Reading an antibody interface with an AsnC/Lrp protein

The starting design is an antibody Fv modelled against a bacterial target, a transcription regulator AsnC/Lrp ligand binding domain-containing protein.

Target sequence: MPISAYVFIECTAGTARDVAKEASQIKGVKRANSTTGPYDVIVLVEAPDINILGDFIVTKIQGLSGVLRTQTNVIVD

Starting design: VH: QVQLVQSGAEVKKPGASVKVSCKAFGYTFTKYYMHWVRQAPGQGLEWVGWIFPGDGDARYAQKFQGRVTMTRDTSISTAYMELSRLRSDDTAVYYCARPGPNNKLQNFAYWGQGTMVTVSS VL: DIQMTQSPSSVSASVGDRVTIACQASQSVLGFVNWYQQRPGKAPQLLIYKATTLQSGVPSRFSGSGSGTDFTLTINSLQPEDFATYYCQQYKKTPFTFGGGTKLEIK

Predicted starting complex, target first:
């Protein structure tokens, strides 16, 4: 049925908090937090299928000002 | 070739509503934000809002919140902007605009031809 | 909202001149600024995005610089077709506000 994923986001310096805030407003995003470690923002997303996840949700995240790279890890259990 | 074709000019009385359309050609309509920008005669540009046609999610500039509604029909690749409770200072050219491929939200690389909306008695 | 203040409001110049247009943001927008050209009666056209990156098809005589709050569009060796109004725009956060415009008039 629905799938869940973590989207790990690398950001331009000084943008992580704004990226997390803007990502949290995207339809399908359950949580978005700025974090310590190798990634600057971690986003929990839920989508009906892999196409919606990639074509809409990840696309919108990648369009946020300050996003450099994303890595999507689908939750398998 | 990316092209945005808008509906024709409208003349409205104060208090009425207007619905402007923007038909998209040459790309996958559901994968790019559509922005709306207006320009009063002799004035600068003003961002009204955006819609994501894939899921219909929309965001509006605060000054238009409660008066503007952005929708789309994915079967005909057309975006719509409806502005209600019109007043004379809503007289403007209304543009639809789409981001470029490498910056899907941020830059307005493609523009419609504009739709003149005149609000007068 | 982030305000974009553009100067000058108009400028007159001759073909071959170098023209500089300034744009100042009310708070840091980092490098998230676009520049547009609008000819009379036409829709705007994107010239520069991300403060310094030339849009595909735009002549190399156009350049953008700046970061933070202060941004500049430069036109080197002005051509007759450059007679237009120029707008900066920030896209750091919504609403994506524009500068007031700079009208470039050919002497």
């Amino acid at each position: 049925m629905p799938i869940s994923a973590y989207v790990f986001i690398e950001c331009t310096a000084g943008t992580a908090r704004d990226v997390a805030k803007e990502a949290s407003q995207i339809k399908g995003v359950k949580r978005a937090n700025s974090t310590t470690g190798p990634y600057d923002v971690i986003v929990l997303v839920e989508a009906p299928d892999i196409n919606i996840l990639g074509d809409f949700i990840v696309t919108k995240i990648q369009g946020l000002s300050g996003v450099l790279r994303t890595q999507t890890n689908v939750i398998v259990d | 070739q990316v092209q945005l074709v808008q509906s024709g000019a409208e003349v409205k009385k104060p208090g009425a509503s207007v619905k402007v359309s923007c038909k998209a050609f040459g790309y996958t309509f559901t994968k790019y934000y559509m922005h709306w920008v207006r320009q009063a005669p002799g004035q600068g540009l003003e961002w009204v809002g955006w819609i994501f046609p894939g899921d219909g999610d929309a965001r509006y500039a605060q000054k238009f919140q409660g008066r503007v509604t952005m929708t789309r029909d994915t079967s005909i690749s057309t975006a719509y902007m409806e502005l209600s409770r019109l007043r004379s200072d809503d007289t403007a050219v209304y543009y639809c605009a789409r981001p470029g491929p490498n910056n899907k939200l941020q830059n307005f690389a493609y523009w419609g031809q504009g739709t003149m909306v005149t609000v007068s008695s | 909202d982030i305000q974009m203040t553009q100067s000058p409001s108009s400028v007159s110049a001759s073909v071959g001149d170098r023209v500089t247009i300034a744009c100042q943001a009310s708070q840091s927008v980092l490098g998230f600024v676009n520049w547009y050209q609008q000819r009379p009666g036409k829709a705007p056209q994107l010239l520069i995005y991300k403060a310094t990156t030339l849009q595909s098809g735009v002549p190399s005589r156009f350049s953008g610089s700046g970061s933070g709050t202060d941004f500049t569009l430069t036109i080197n060796s002005l051509q007759p077709e450059d007679f237009a109004t120029y707008y900066c725009q920030q896209y750091k956060k919504t609403p994506f506000t524009f500068g007031g415009g700079t009208k470039l008039e050919i002497k």

Every structure and outcome here is a prediction model's reading of the interface, not a laboratory measurement. H: and L: mark the antibody's heavy and light chains, each numbered sequentially, and target residues have no prefix.

H:Tyr33 and H:Phe52 rest against target Lys60, with H:Phe52 also touching Phe56, while H:Asp55 and H:Asp57 form salt bridges to the same lysine. H:Lys31 pairs with target Asp55, and H:Arg59 hydrogen-bonds to Gln25. H:Leu105, H:Gln106, L:Phe32 and L:Tyr91 meet the stretch from Gly63 to Gly66, and L:Lys92 pairs with Asp18. Each mutant is built on and compared with the best design so far, called the reference.

What does H:F52Y do by adding a hydroxyl to a CDR-H2 ring?

Result: Predicted affinity is lower. Phenylalanine lies against Phe56 and Lys60, where a hydroxyl may be awkward to bury. The mutant has no reliable pose to confirm this, and the reference stands.

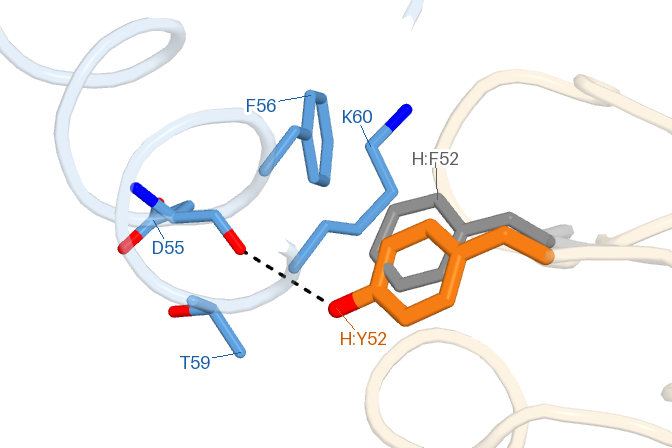
H:F52Y beside target Asp55, Phe56, Thr59 and Lys60, with the old side chain gray, the new one orange and target residues blue. Dashes in these pictures mark polar contacts in a single prediction; the text goes by what most predictions agree on, which may be fewer bonds.

How does the larger ring system of H:F52W fare?

Result: It is expected to reduce affinity greatly. The model cannot place this mutant confidently, but the indole may not fit the space phenylalanine fills beside Phe56 and Lys60.

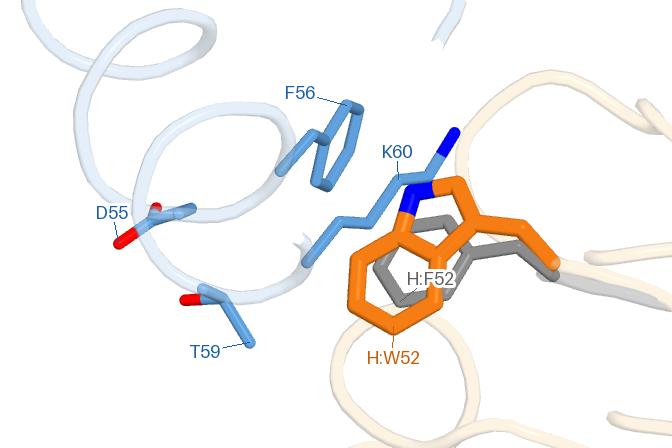
H:F52W laid onto the reference pose, near target Phe56, Thr59 and Lys60.

What follows when H:D57E lengthens an acidic side chain in the same loop?

Result: Predicted affinity decreases sharply. Aspartate pairs with Lys60, whereas the mutant has no dependable pose. Since the charge is unchanged, the position of the carboxylate probably matters.

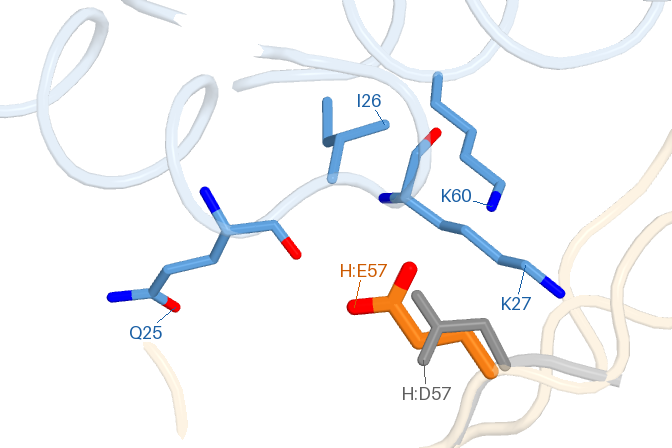
H:D57E laid onto the reference pose, near target Gln25, Lys27 and Lys60.

What happens when H:N103P puts proline into CDR-H3?

Result: Predicted affinity is much higher, and this mutant becomes the reference. Asparagine has no consistent target contact, and proline only grazes Gln62 and Gly63. Elsewhere, H:Asp55 and H:Asp57 gain hydrogen bonds with Lys27, and H:Asp55 settles against Phe56, although H:Lys31 loses its packing against target Asp55. The benefit therefore seems indirect, perhaps through how the antibody seats itself.

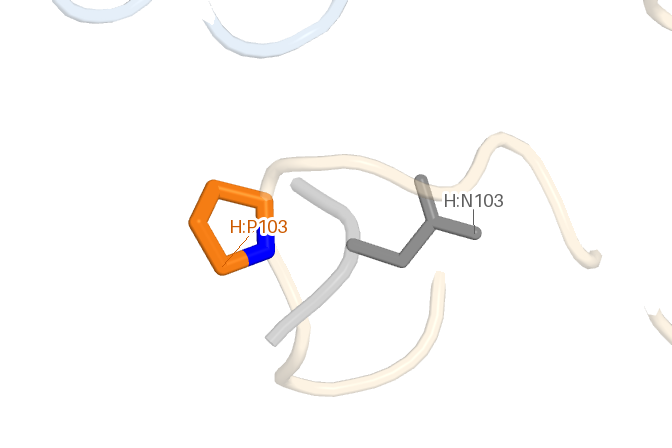
H:N103P, with no target residue close enough to draw.

How does an imidazole in CDR-L3, from L:T94H, affect the design?

Result: The mutant is far less likely to bind, by the model. Threonine hydrogen-bonds to Glu22 through both backbone and side chain, while histidine keeps only a side-chain bond. Packing is also lost between L:Lys93 and Glu22, H:Phe52 and Thr59, and H:Asp55 and Phe56, suggesting a wider shift.

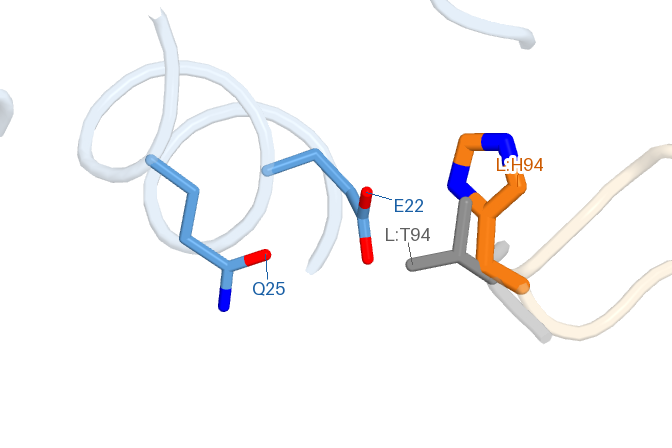
L:T94H beside target Glu22 and Gln25.

What comes of H:A58T, which adds a branched, polar side chain to CDR-H2?

Result: Predicted affinity is about the same, so alanine stays. Neither residue holds a steady contact with the target. H:Arg59 gains a hydrogen bond to the Glu22 backbone while L:Thr94 loses its backbone bond to that residue, possibly an even trade.

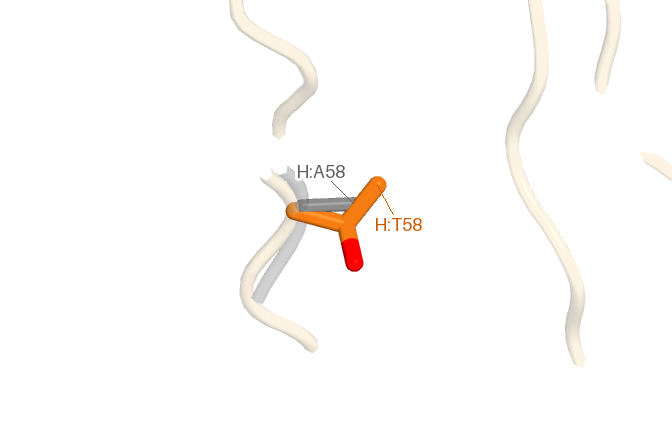
H:A58T, with no target residue near enough to show.

What about H:F52H, with its smaller, polar ring?

Result: This change is predicted to weaken binding greatly. Phenylalanine now touches Phe56, Thr59 and Lys60, and histidine may cover their nonpolar surfaces poorly. Its own contacts cannot be assigned with confidence.

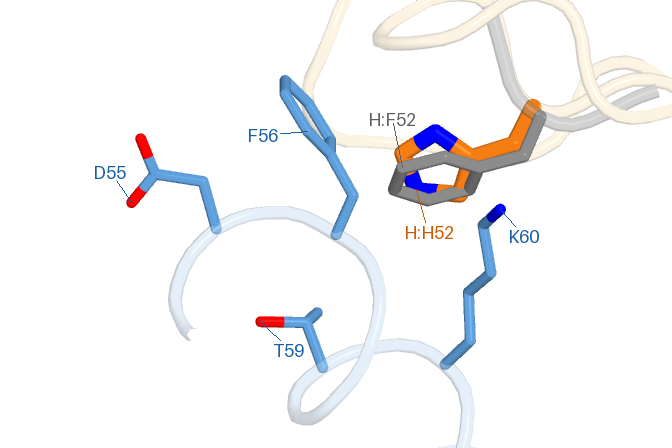
H:F52H beside target Phe56, Thr59 and Lys60.

What does removing a hydroxyl from CDR-H1 with H:Y33F do?

Result: Predicted affinity increases, and the change is carried forward. Both rings lie against Lys60, so that contact needs no hydroxyl. H:Arg59 also gains a hydrogen bond to the Glu22 backbone. That bond may contribute, as may the easier burial of a nonpolar ring.

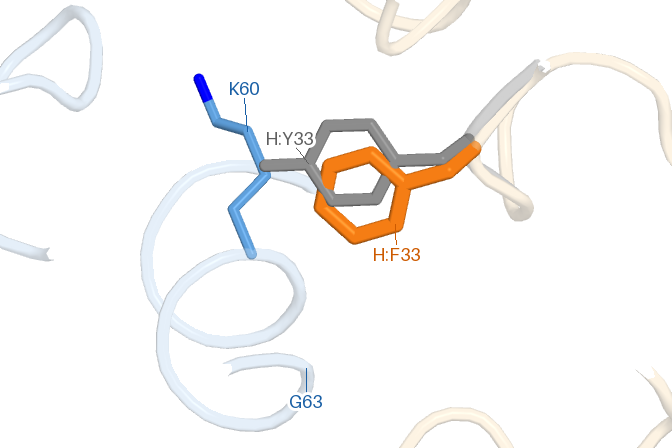
H:Y33F beside target Lys60 and Gly63.

How does the design respond when L:K92E reverses a charge in CDR-L3?

Result: Predicted affinity is much lower. Lysine forms a salt bridge with Asp18, which glutamate would probably repel. No trustworthy pose emerges for the mutant.

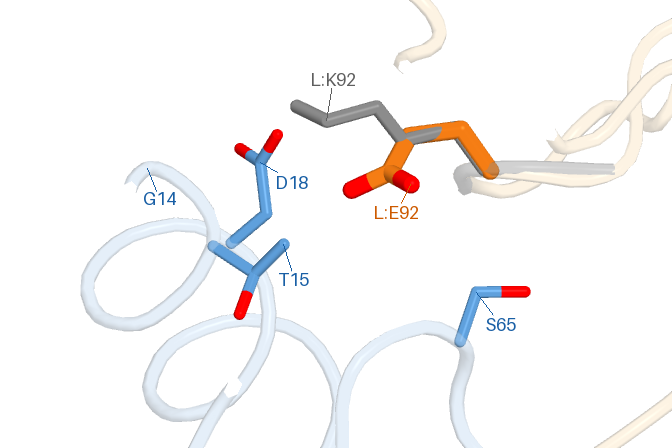
L:K92E laid onto the reference pose, near target Thr15, Asp18 and Ser65.

What does a charge reversal in CDR-H1, H:K31D, bring?

Result: It is expected to reduce affinity sharply. The lysine pairs with target Asp55, so the change plausibly sets two acids against each other, though the mutant's placement is uncertain.

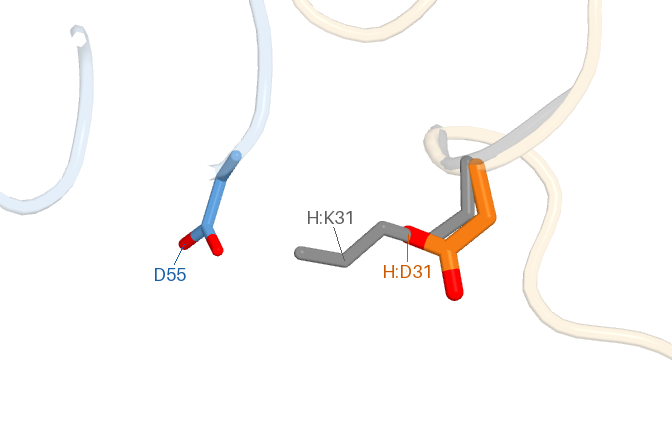
H:K31D laid onto the reference pose, near target Asp55.

What if H:D55V exchanges a CDR-H2 acid for a hydrophobic side chain?

Result: By the model, binding becomes far less likely. The aspartate pairs with Lys60, touches Phe56 and hydrogen-bonds through its backbone to Lys27. The mutant has no reliable pose, but valine cannot form the salt bridge, and any hydrophobic contact apparently fails to compensate.

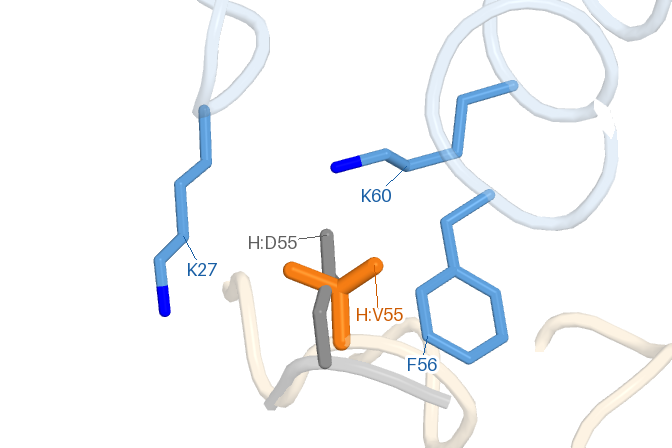
H:D55V laid onto the reference pose, near target Lys27, Phe56 and Lys60.

How does H:A58T fare on the current reference, which carries H:Phe33?

Result: Predicted affinity is higher, and this mutant becomes the reference. Again neither alanine nor threonine steadily touches the target, and the contacts do not explain the gain.

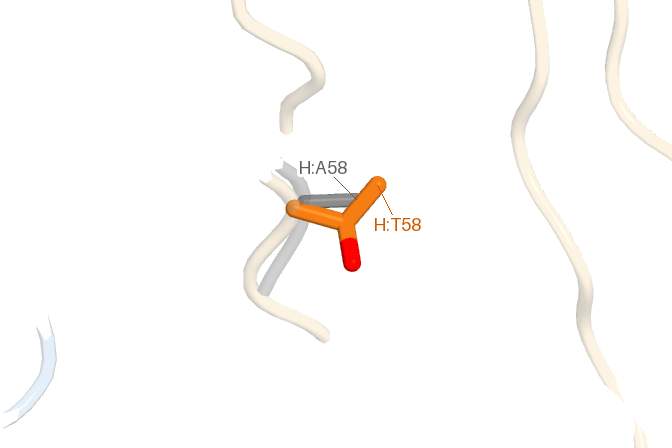
H:A58T, with no target residue within drawing distance.

What happens when H:P103S replaces the CDR-H3 proline with a small, flexible residue?

Result: Predicted affinity is essentially unchanged, and proline stays. Serine brushes Gln62 and Gly63 just as lightly, while L:Lys93 loses its packing against Glu22. Proline's rigidity thus seems unnecessary, and its earlier advantage may owe more to removing asparagine.

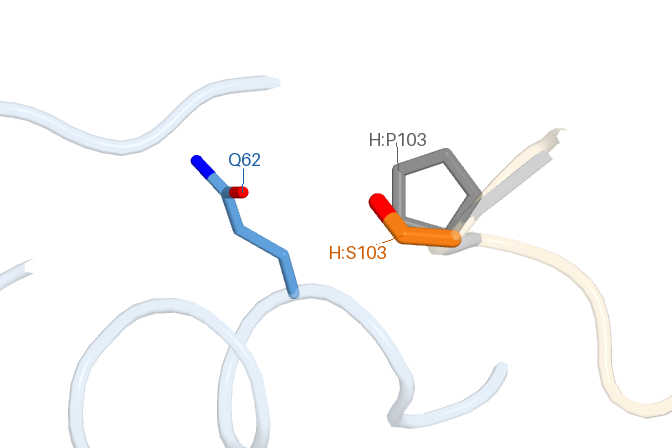
H:P103S beside target Gln62.

What is the effect of giving a CDR-H2 glycine a side chain, as in H:G54S?

Result: Predicted affinity decreases greatly. Serine presses against Phe56, which glycine only skims, but L:Thr94 loses its backbone hydrogen bond to Glu22. The loop may need glycine's small size or backbone freedom more than it needs extra contact.

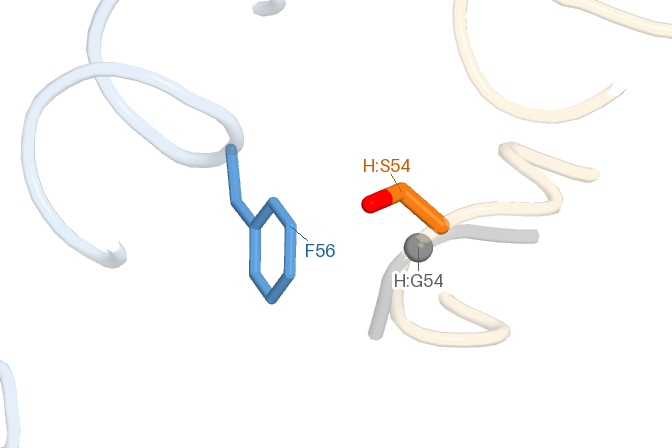
H:G54S beside target Phe56.

What does H:R59T do by putting a short, neutral residue farther along CDR-H2?

Result: It is predicted to weaken binding. Arginine forms a salt bridge with Glu22, hydrogen-bonds to its backbone, and both touches and hydrogen-bonds to Gln25. Threonine sustains none of these contacts, probably for lack of reach and charge, and new packing of L:Thr94 against Glu22 appears insufficient.

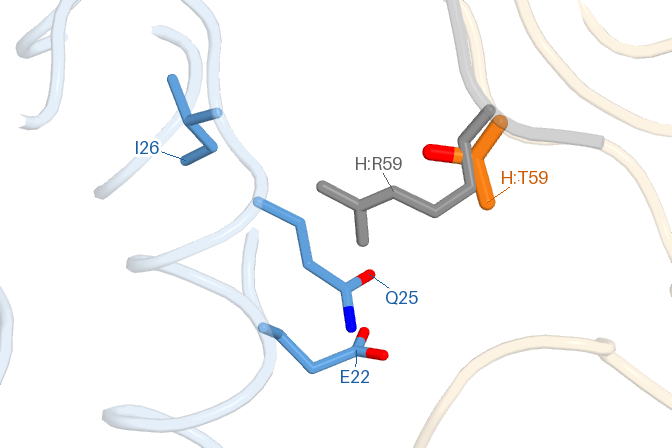
H:R59T beside target Glu22, Gln25 and Ile26.

How does L:T94H behave with H:Phe33 and H:Thr58 in place?

Result: Predicted affinity is about level, so threonine stays. Histidine now keeps both the backbone and side-chain hydrogen bonds to Glu22 and rests against it, while L:Lys93 loses packing against Asp18 and Glu22. Keeping the backbone bond may be why a change that was costly before is tolerated here.

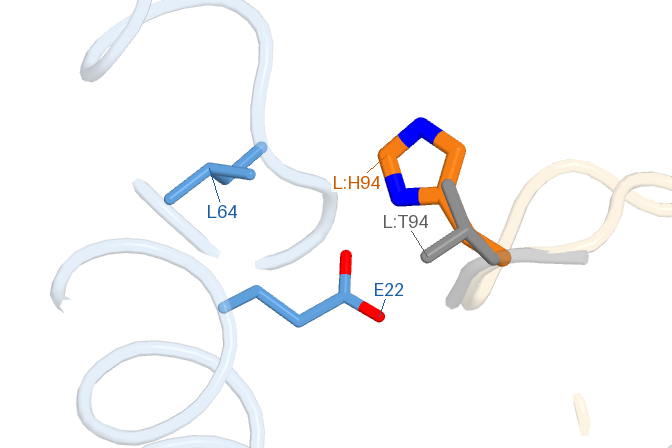
L:T94H beside target Glu22 and Leu64.

What does swapping one basic residue for another, H:R59K, do?

Result: Predicted affinity is much the same, and arginine stays. Lysine preserves the Glu22 salt bridge and Gln25 hydrogen bond, but not the bond to the Glu22 backbone or the packing against Gln25. L:Thr94 gains packing against Glu22 as L:Lys93 loses it. Set beside threonine, lysine suggests that a long, positive side chain is what counts.

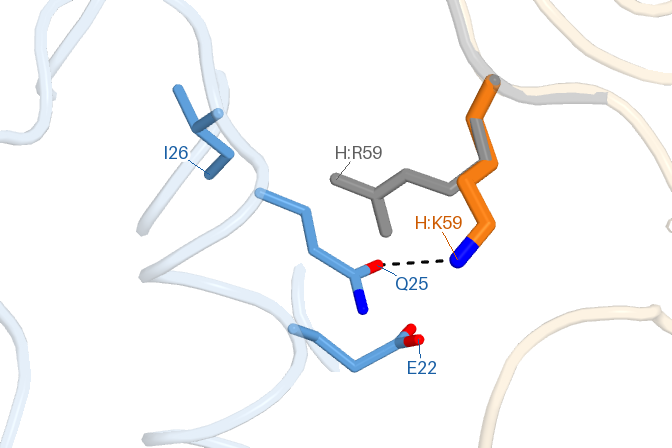
H:R59K beside target Glu22, Gln25 and Ile26.

The best design overall carries H:N103P, H:Y33F and H:A58T. Its predicted affinity is far higher than that of the start, and its interface is modelled with confidence.

Final design: VH: QVQLVQSGAEVKKPGASVKVSCKAFGYTFTKYFMHWVRQAPGQGLEWVGWIFPGDGDTRYAQKFQGRVTMTRDTSISTAYMELSRLRSDDTAVYYCARPGPNPKLQNFAYWGQGTMVTVSS VL: DIQMTQSPSSVSASVGDRVTIACQASQSVLGFVNWYQQRPGKAPQLLIYKATTLQSGVPSRFSGSGSGTDFTLTINSLQPEDFATYYCQQYKKTPFTFGGGTKLEIK

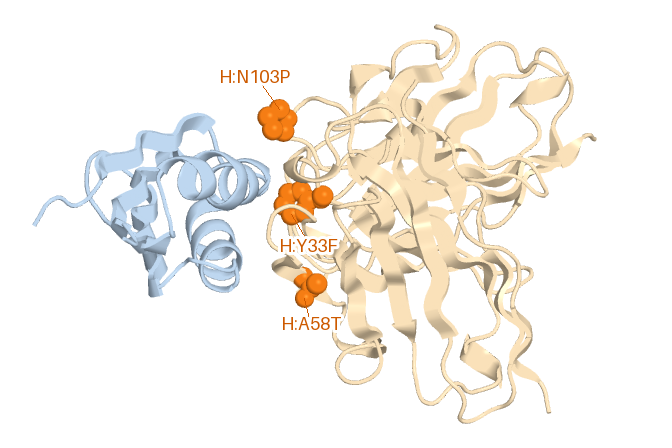
The whole final complex, with the target pale blue, the binder pale orange and side chains that differ from the start as orange spheres.

What, then, does this target want from a binder? The predictions favor surrounding Lys60 with nonpolar rings and short acids: H:Phe33 and H:Phe52 for packing, H:Asp55 and H:Asp57 for salt bridges, and glycine at H:54 beside Phe56. They favor arginine or lysine at H:59 to reach Glu22 and Gln25, lysine at L:92 for Asp18, and a residue at L:94 that keeps its backbone bond to Glu22. Lysine is also preferred to aspartate at H:31, although its salt bridge is not among the final design's steady contacts. With little direct contact, proline or serine suits H:103, and threonine at H:58 helps in the H:Phe33 background.

The predictions argue against larger or more polar rings at H:52, serine at H:54, valine at H:55, a longer acid at H:57, a short neutral residue at H:59, and acids facing target Asp18 or Asp55.